# Reading the interface between a minibinder and a DUF1292 protein

We begin with a helical minibinder of 90 residues, modelled lying against the strands of a bacterial DUF1292 domain-containing protein. Every structure and outcome we discuss comes from computation, with nothing measured at the bench.

The target: MTNAQITIGGKEVEIVYATAMTSGYGHKKVTVELMYDGNRKSFYATTNCMPAYDAANDLEGQEKYVAFYDLIDSKIEDEVAEWLEAL

The starting binder: DKESKKILKEFKENLKALGDRALHVVNNGSSLTLADVMQEFVKDNKDVIKEFRPEVKKNIRAVKDELREAGITKLDDFFDELLKIVDSLQ

The predicted pose of the binder on its target:
């Protein structure tokens, strides 16, 4: 298994990409792209937890994608669940 | 000044993230198109672009050139289009 996976409502969801950029005063906009059963969708949220962002930004590859997802997972949880339900 | 330098440094970091994201789209496919990614970037950085247009254009050219020096030319058209949008943005 080469990509990081997370389990949501009994479904294994792959994190295929994640990125972040500065958005306003001390906030980072984090974007993740998730994949389930060949369906992809991007989600985003902001974070102002700079120590966690700095730690995540120092990682590479799949570890970085997981860490970026972890920064915003609670904020996108409902949207991700809604997306998975509609598939 | 110090504040302007910080803003432009952060913008250049955003440009590098944009380049990485665009490369991901080209190489791997995505739920978003290159046009979607560019439109989102312009929207998110609109104030910096309007206030520091010459410096923004210089940074866009610099990032494009850095990628070309690394052998990455498949984003040439993407960055050229971004320059056109930045130049005409109101």
């Amino acid at each position: 298994m080469t990509n990081a996976q997370i389990t949501i409502g009994g479904k294994e969801v792959e994190i295929v990409y994640a990125t972040a950029m500065t958005s306003g005063y001390g906030h980072k906009k984090v974007t993740v792209e998730l994949m389930y059963d060949g369906n992809r969708k991007s989600f985003y949220a902001t974070t102002n937890c700079m120590p966690a962002y700095d730690a995540a930004n120092d990682l590479e590859g799949q570890e970085k994608y997981v860490a970026f997802y972890d920064l915003i997972d609670s904020k996108i949880e409902d949207e991700v669940a809604e997306w998975l339900e509609a598939l | 000044d110090k504040e302007s330098k910080k803003i432009l440094k952060e913008f250049k970091e955003n440009l590098k993230a944009l380049g990485d994201r665009a490369l991901h789209v080209v190489n791997n496919g995505s739920s978003l198109t290159l046009a979607d990614v560019m439109q989102e970037f312009v929207k998110d950085n609109k104030d910096v672009i309007k206030e520091f247009r010459p410096e923004v254009k210089k940074n866009i050219r610099a990032v494009k050139d850095e990628l070309r020096e690394a052998g990455i030319t498949k984003l040439d058209d993407f960055f050229d289009e971004l320059l056109k949008i930045v130049d005409s943005l109101q």

Along the binder's first helix, E10 and N14 meet the target around M21 and T22, while D20, R21 and H24 gather around target Y17. H24 also hydrogen bonds to target E33. Next comes a loop, binder G29 to L32, which runs past target E33, R40, K41 and S42. From the second helix, binder E40 and D44 form salt bridges with target K29.

Each trial makes a substitution in the binder and is compared with the running best, which for now is this starting design.

## Trial 1: S31->K

We start in the loop, replacing S31 with lysine. The serine hydrogen bonds to target E33 through its backbone, lies against target R40 and K41, and bonds to both the backbone and side chain of target S42.

The design ranks far lower, and we leave it behind. Lysine finds no lasting contact, and binder G29 loses its backbone hydrogen bond to target R40. A long side chain probably cannot fit where serine tucks against the strand.

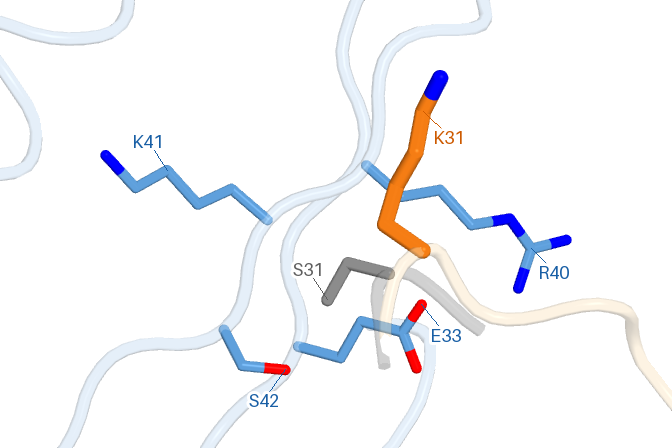
S31->K is shown with the old side chain in gray, the new one in orange, and target E33, R40, K41 and S42 in blue. In every panel, a dashed line is a polar contact in that particular model; the discussion ignores those that don't recur across predictions.

## Trial 2: E40->D

On the second helix, binder E40 pairs with target K29. Aspartate offers the same charge on a side chain one carbon shorter.

This substitution is predicted to destabilize the complex, so glutamate stays. D40 has no consistent contact with the target. Shorter reach would account for the missing salt bridge, though that loss need not be the whole reason for the outcome.

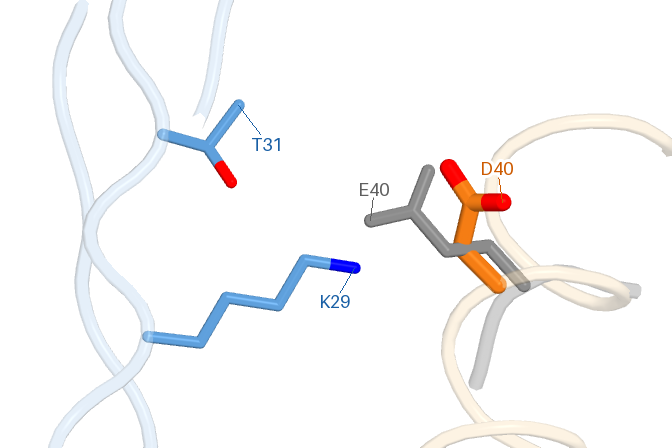
E40->D appears with target K29 and T31.

## Trial 3: N28->D

Binder N28, at the end of the first helix, only grazes target R40. Here it becomes aspartate, similar in shape but negatively charged.

The ranking is essentially unchanged, and we keep asparagine. D28 gains a hydrogen bond to R40, but through its backbone, which suggests that the added charge is finding little use.

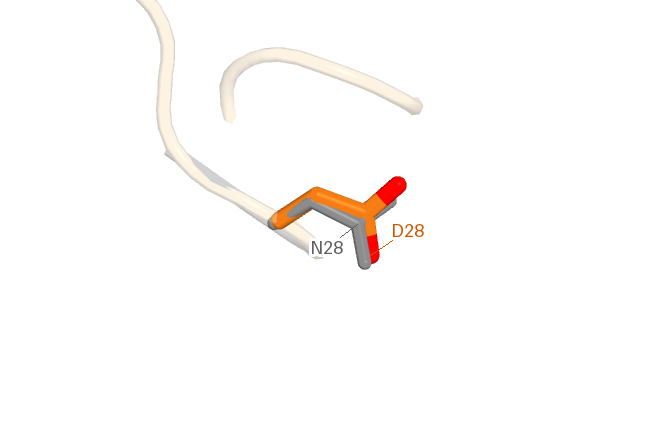
N28->D is shown with no target residue near enough to draw.

## Trial 4: L32->K

Back in the loop, binder L32 rests against target S42. We exchange it for lysine, which is flexible and positively charged.

The design ranks about level with the running best and does not replace it. Lysine still leans on S42, presumably using its hydrocarbon stem. Elsewhere, binder H24 loses its hydrogen bond to target E33, and binder E40 its salt bridge to target K29, without an evident net cost.

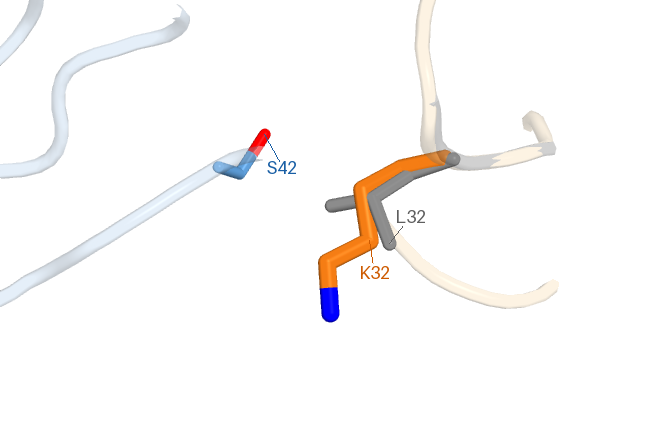
L32->K sits beside target S42.

## Trial 5: L32->E

Now the same leucine next to target S42 becomes glutamate, bringing the opposite charge.

This one ranks lower and is set aside. The contact with S42 survives, so the contacts do not explain the drop. One possibility is that a negative charge is unwelcome in a loop that also meets target E33.

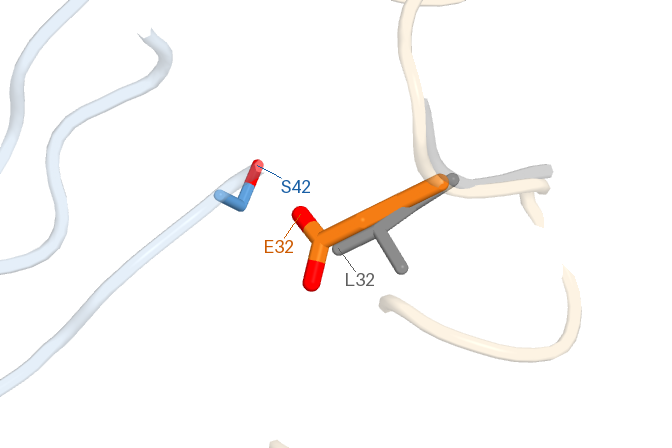
L32->E is drawn with target S42.

## Trial 6: D20->S

On the first helix, binder D20 hydrogen bonds to target Y17. We substitute serine, which is smaller and neutral but still polar.

The prediction is a strongly destabilized complex, so D20 remains. Yet serine also hydrogen bonds to Y17, leaving no lost contact to blame. Aspartate's charge or geometry may matter, since a carboxylate is generally a stronger hydrogen bond acceptor than a hydroxyl.

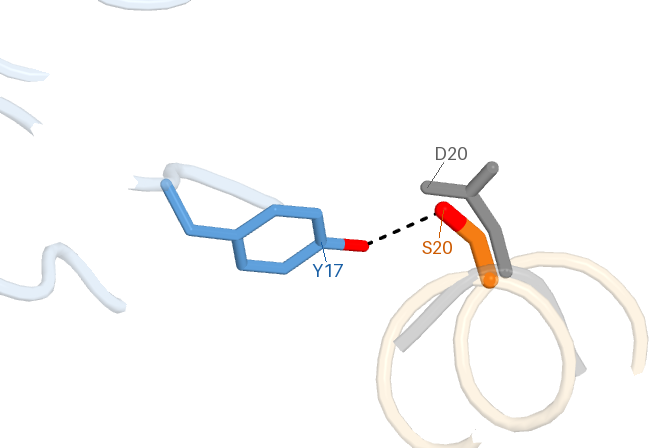
D20->S appears alongside target Y17.

## Trial 7: E10->N

Earlier in that helix, binder E10 lies against target T22. Asparagine shortens the side chain and removes its charge.

We see no appreciable change in rank, and the running best stands. N10 touches T22 as glutamate does, so this contact seems to need neither the charge nor the extra length.

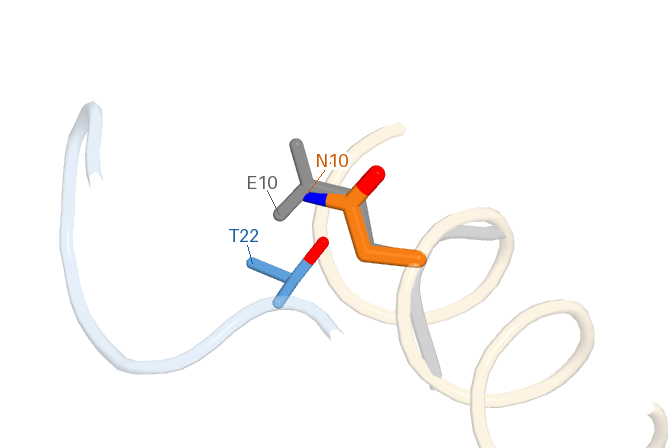
E10->N is shown next to target T22.

## Trial 8: L32->Q

We return to binder L32 and its contact with target S42, this time with glutamine, polar but uncharged.

Glutamine is predicted to destabilize the complex and is not kept. It only brushes S42. Negative charge therefore cannot be the sole difficulty at this position, and how each side chain suits the loop's shape may also count.

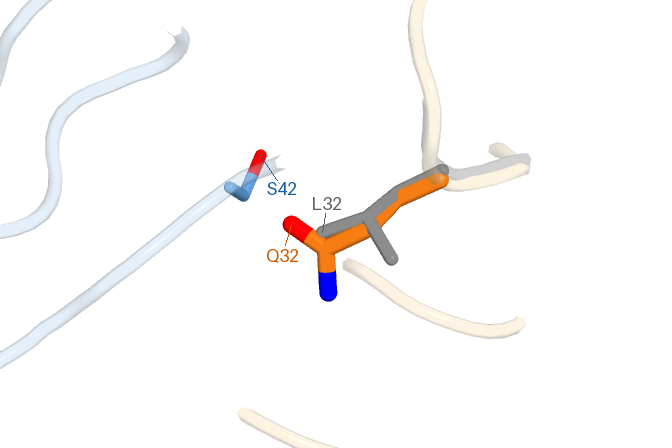
L32->Q appears with target S42.

## Trial 9: L32->A

Next we trim that leucine to alanine, removing most of the side chain that meets target S42.

The rank holds about steady, and leucine stays in the running best. Alanine makes no persistent target contact, so touching S42 from here appears dispensable. That also makes the weakened contact a poor explanation for the glutamine result.

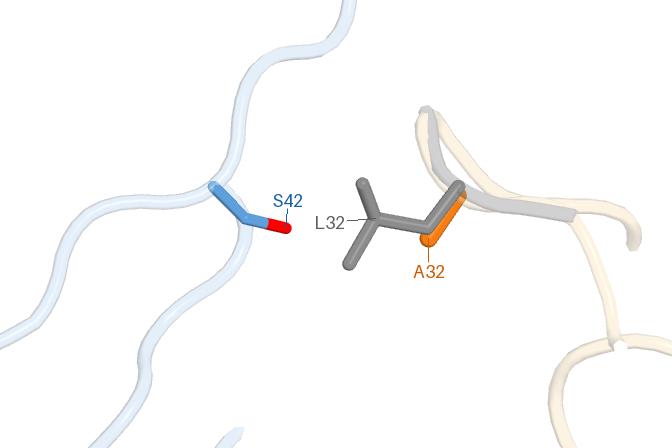
L32->A is pictured with target S42.

## Trial 10: R21->Q

Binder R21, on the first helix, lies against target Y17 and hydrogen bonds to it through the backbone. We put in glutamine, shorter and neutral.

The design ranks higher and becomes the running best. Both interactions with Y17 persist, and binder A17 now meets target M21. Removing arginine's bulk or charge plausibly lets the helix settle more comfortably against this methionine.

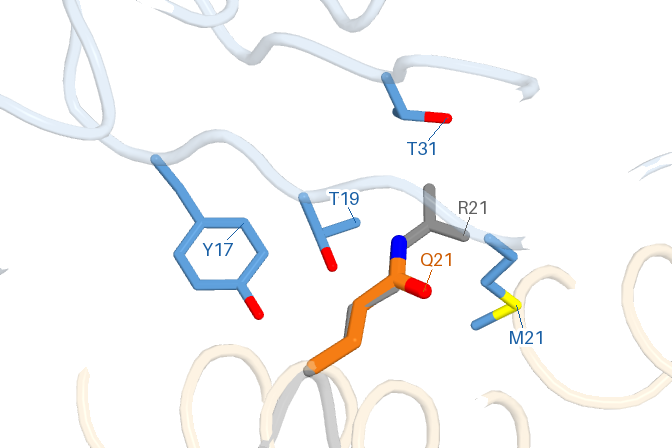
R21->Q is shown among target Y17, T19, M21 and T31.

## Trial 11: I49->M

With Q21 carried forward, we change binder I49 to methionine. This second-helix isoleucine has no regular contact with the target.

The effect on ranking is neutral, and we retain isoleucine. Methionine does not engage the target either. The helix apparently accommodates either hydrophobic side chain without consequence for the interface.

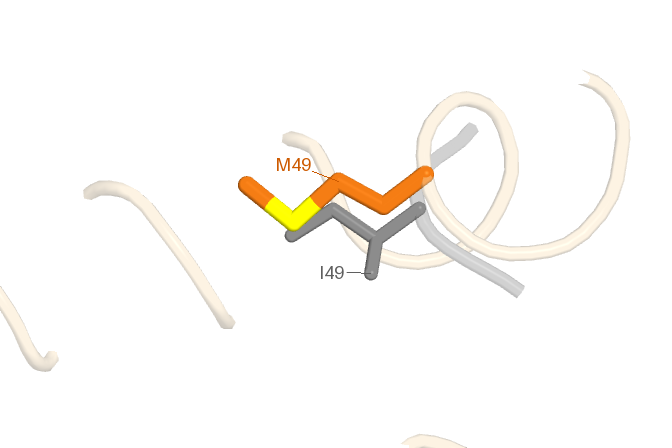
I49->M has no target residue close enough to be shown.

## Trial 12: N28->Y

Binder N28, with its glancing contact to target R40, now becomes a large aromatic tyrosine.

Tyrosine ranks lower and is dropped. It still only skims R40, while binder H24 loses its hydrogen bond to target E33. The ring may disturb the end of the helix in a way the smaller aspartate does not. That same bond disappears without a net penalty in trial 4, however, so it is at most a partial explanation.

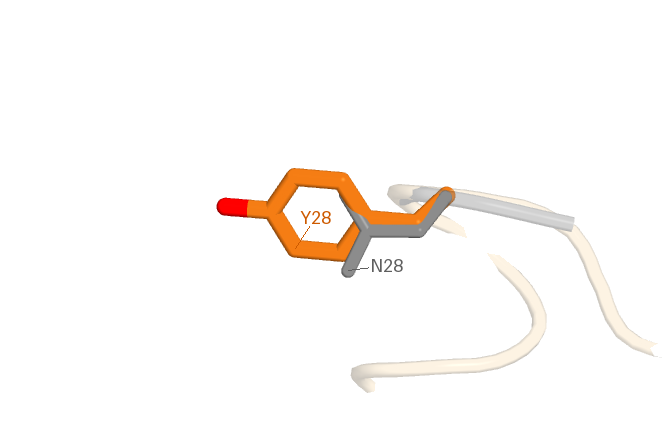
N28->Y appears without target residues, as none is close enough.

## Trial 13: E40->N

We revisit binder E40, the salt bridge partner of target K29, and substitute neutral asparagine.

The ranking hardly moves, so E40 stays. N40 makes only a faint contact with K29, suggesting that this salt bridge is not essential. Aspartate is about as short and ranks lower, albeit in the earlier design, so reach alone does not explain the pair of results.

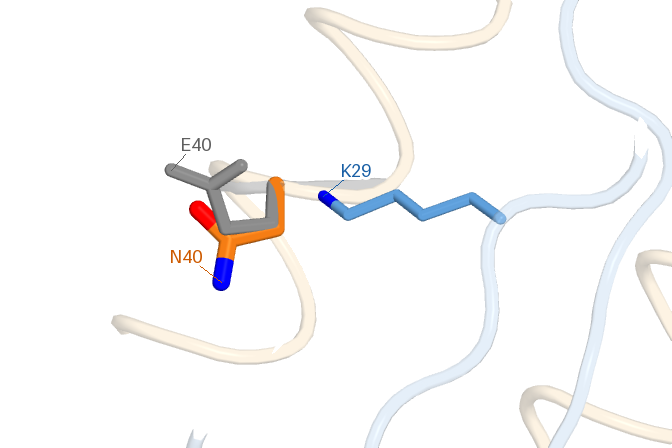
E40->N is drawn beside target K29.

## Trial 14: S31->R

Arginine now replaces binder S31, the loop residue that hydrogen bonds to target E33 and S42 and nestles against target R40 and K41.

A large destabilization of the complex is predicted, and serine stays. Arginine keeps only a contact with R40, and binder G29 again loses its backbone bond to that residue. Binder D20 gains some contact with target Y17, evidently too little to compensate. As with lysine, a long, positive side chain probably pushes the loop out of place.

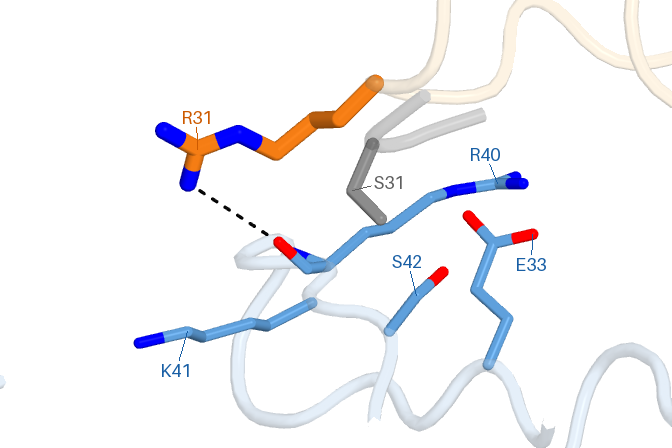
S31->R is shown with target E33, R40, K41 and S42.

## Trial 15: Q21->M

Binder Q21 rests on target Y17 and makes a backbone hydrogen bond to it. Methionine is of similar size but nonpolar.

This design ranks lower, so we keep glutamine. The new side chain preserves the Y17 interactions and even reaches target T31, so the contacts give no reason for the decline. Perhaps glutamine's polar tip is better suited to a surface bearing tyrosine and threonine hydroxyls.

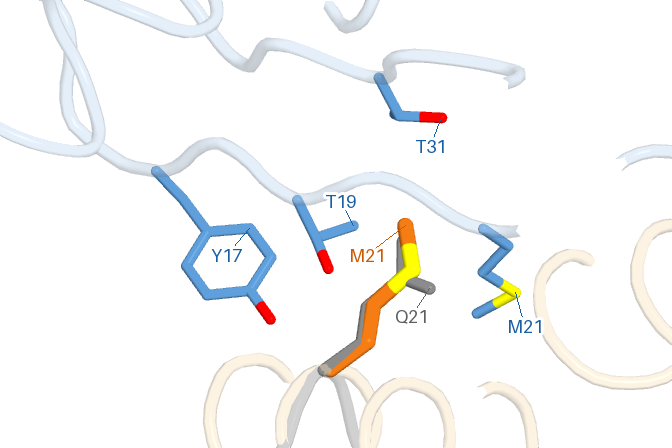
Binder Q21->M appears with target Y17, T19, M21 and T31.

## Trial 16: L32->I

Binder L32, against target S42, becomes isoleucine, which moves the side chain's branch closer to the backbone.

The substitution is predicted to destabilize the complex and is not adopted. I32 scarcely reaches S42. Farther away, binder L18 gains contact with target M21, while binder D44 stops resting against target K29. The binder may be shifting as a whole, but no simple rule of size or polarity covers all the variants at position 32.

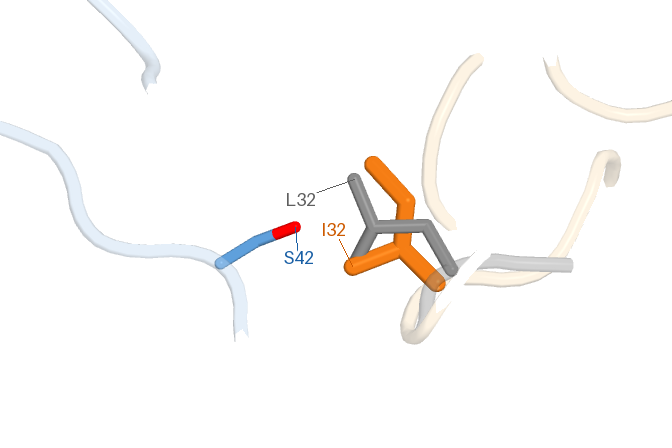
L32->I is shown near target S42.

## Trial 17: N14->S

On the first helix, binder N14 touches target M21 and T22 and hydrogen bonds to the T22 backbone. We shorten it to serine.

Serine is predicted to stabilize the complex, and it joins Q21 in the running best. It keeps those contacts and adds a hydrogen bond to the T22 side chain. Binder I7 now meets target Y25, and binder L18 and Q21 both reach target M21. The smaller residue likely lets the helix lie closer along several turns.

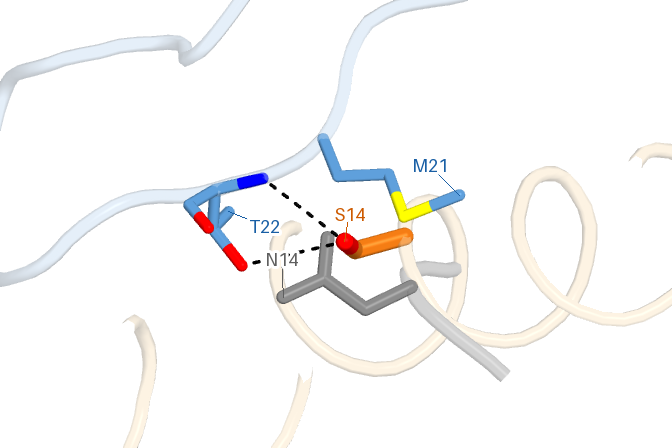
N14->S is pictured with target M21 and T22.

## Trial 18: V63->I

In the third helix, binder V63 has no sustained contact with the target. Isoleucine adds one carbon.

The result ranks lower, and valine is retained. I63 also stays clear of the target, yet binder S14 no longer rests against target T22, nor binder D44 against target K29. Binder N45 loses a hydrogen bond to the T22 backbone as well. Extra bulk within the binder may alter how its other helices face the target.

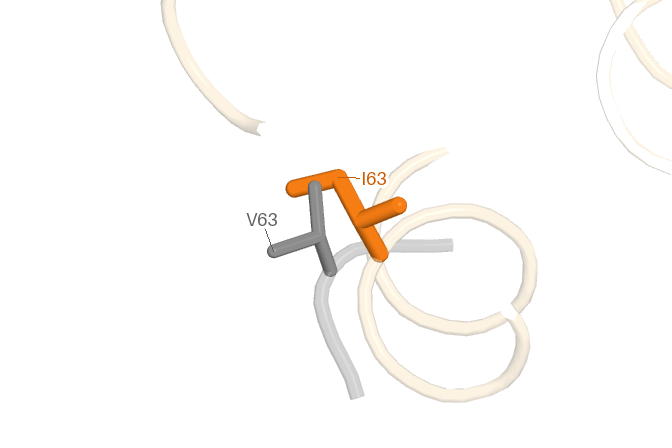
V63->I is shown with no target residue within drawing range.

## Trial 19: Q21->R

Binder Q21 now touches target Y17 and M21 and has its backbone hydrogen bond to Y17. We restore arginine, this time with binder S14 present.

The design ranks far lower, and glutamine stays. Arginine makes the same contacts, so these cannot explain the gap. The direction agrees with trial 10, and the larger effect may mean that a more closely seated helix has less tolerance for arginine's bulk or charge.

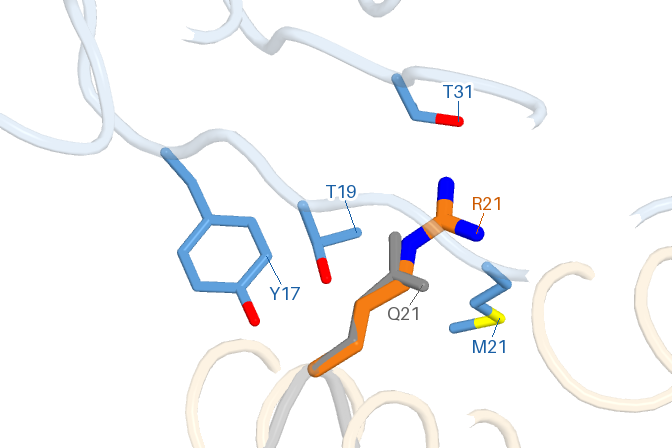
Q21->R is drawn among target Y17, T19, M21 and T31.

## The overall best design

The best design carries N14->S + R21->Q. It ranks higher than the start, and its interface is predicted with confidence.

Its sequence: DKESKKILKEFKESLKALGDQALHVVNNGSSLTLADVMQEFVKDNKDVIKEFRPEVKKNIRAVKDELREAGITKLDDFFDELLKIVDSLQ

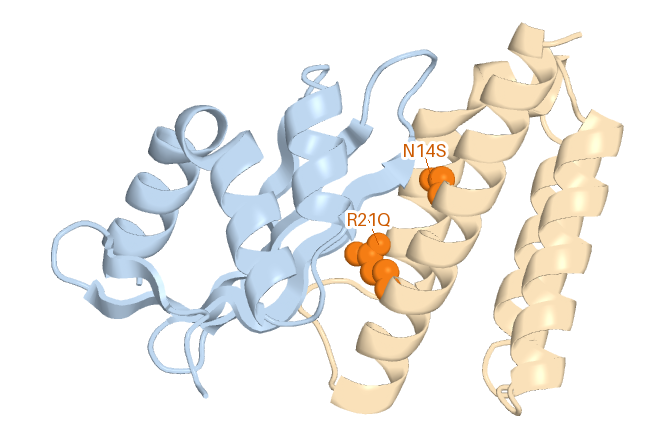
The whole complex is shown with the target in pale blue, the binder in pale orange, and the side chains from N14->S + R21->Q as orange spheres.

## What this target wants from a binder

The predictions favor a first helix fitted closely over target Y17, M21 and T22. On the binder, that means a small hydrogen bonding serine at 14, aspartate at 20, and neutral, polar glutamine at 21. Binder A17 and L18 supply nonpolar contact with target M21, while binder H24 links target Y17 and E33. In the loop, the predictions favor compact serine at 31, bonded to target E33 and S42.

The second helix completes the modelled interface. Binder F41 meets target M21, N45 bonds to target T22, and D44 engages target S23, G24 and K29. Binder D47, V48 and E51 gather around target Y25. These positions are untested by substitution, so their preferences remain open.

The predictions argue most strongly against long, positive side chains at binder 31, serine at 20, and arginine at 21 alongside S14. They also disfavor methionine at 21, tyrosine at 28, aspartate at 40, and glutamate, glutamine or isoleucine at 32, as well as isoleucine at 63, away from the interface. There is latitude for asparagine at 10 or 40, aspartate at 28, methionine at 49, and alanine or lysine at 32. The predicted gains come from shorter polar side chains on the first helix that keep their own contacts and appear to let their neighbors reach the target.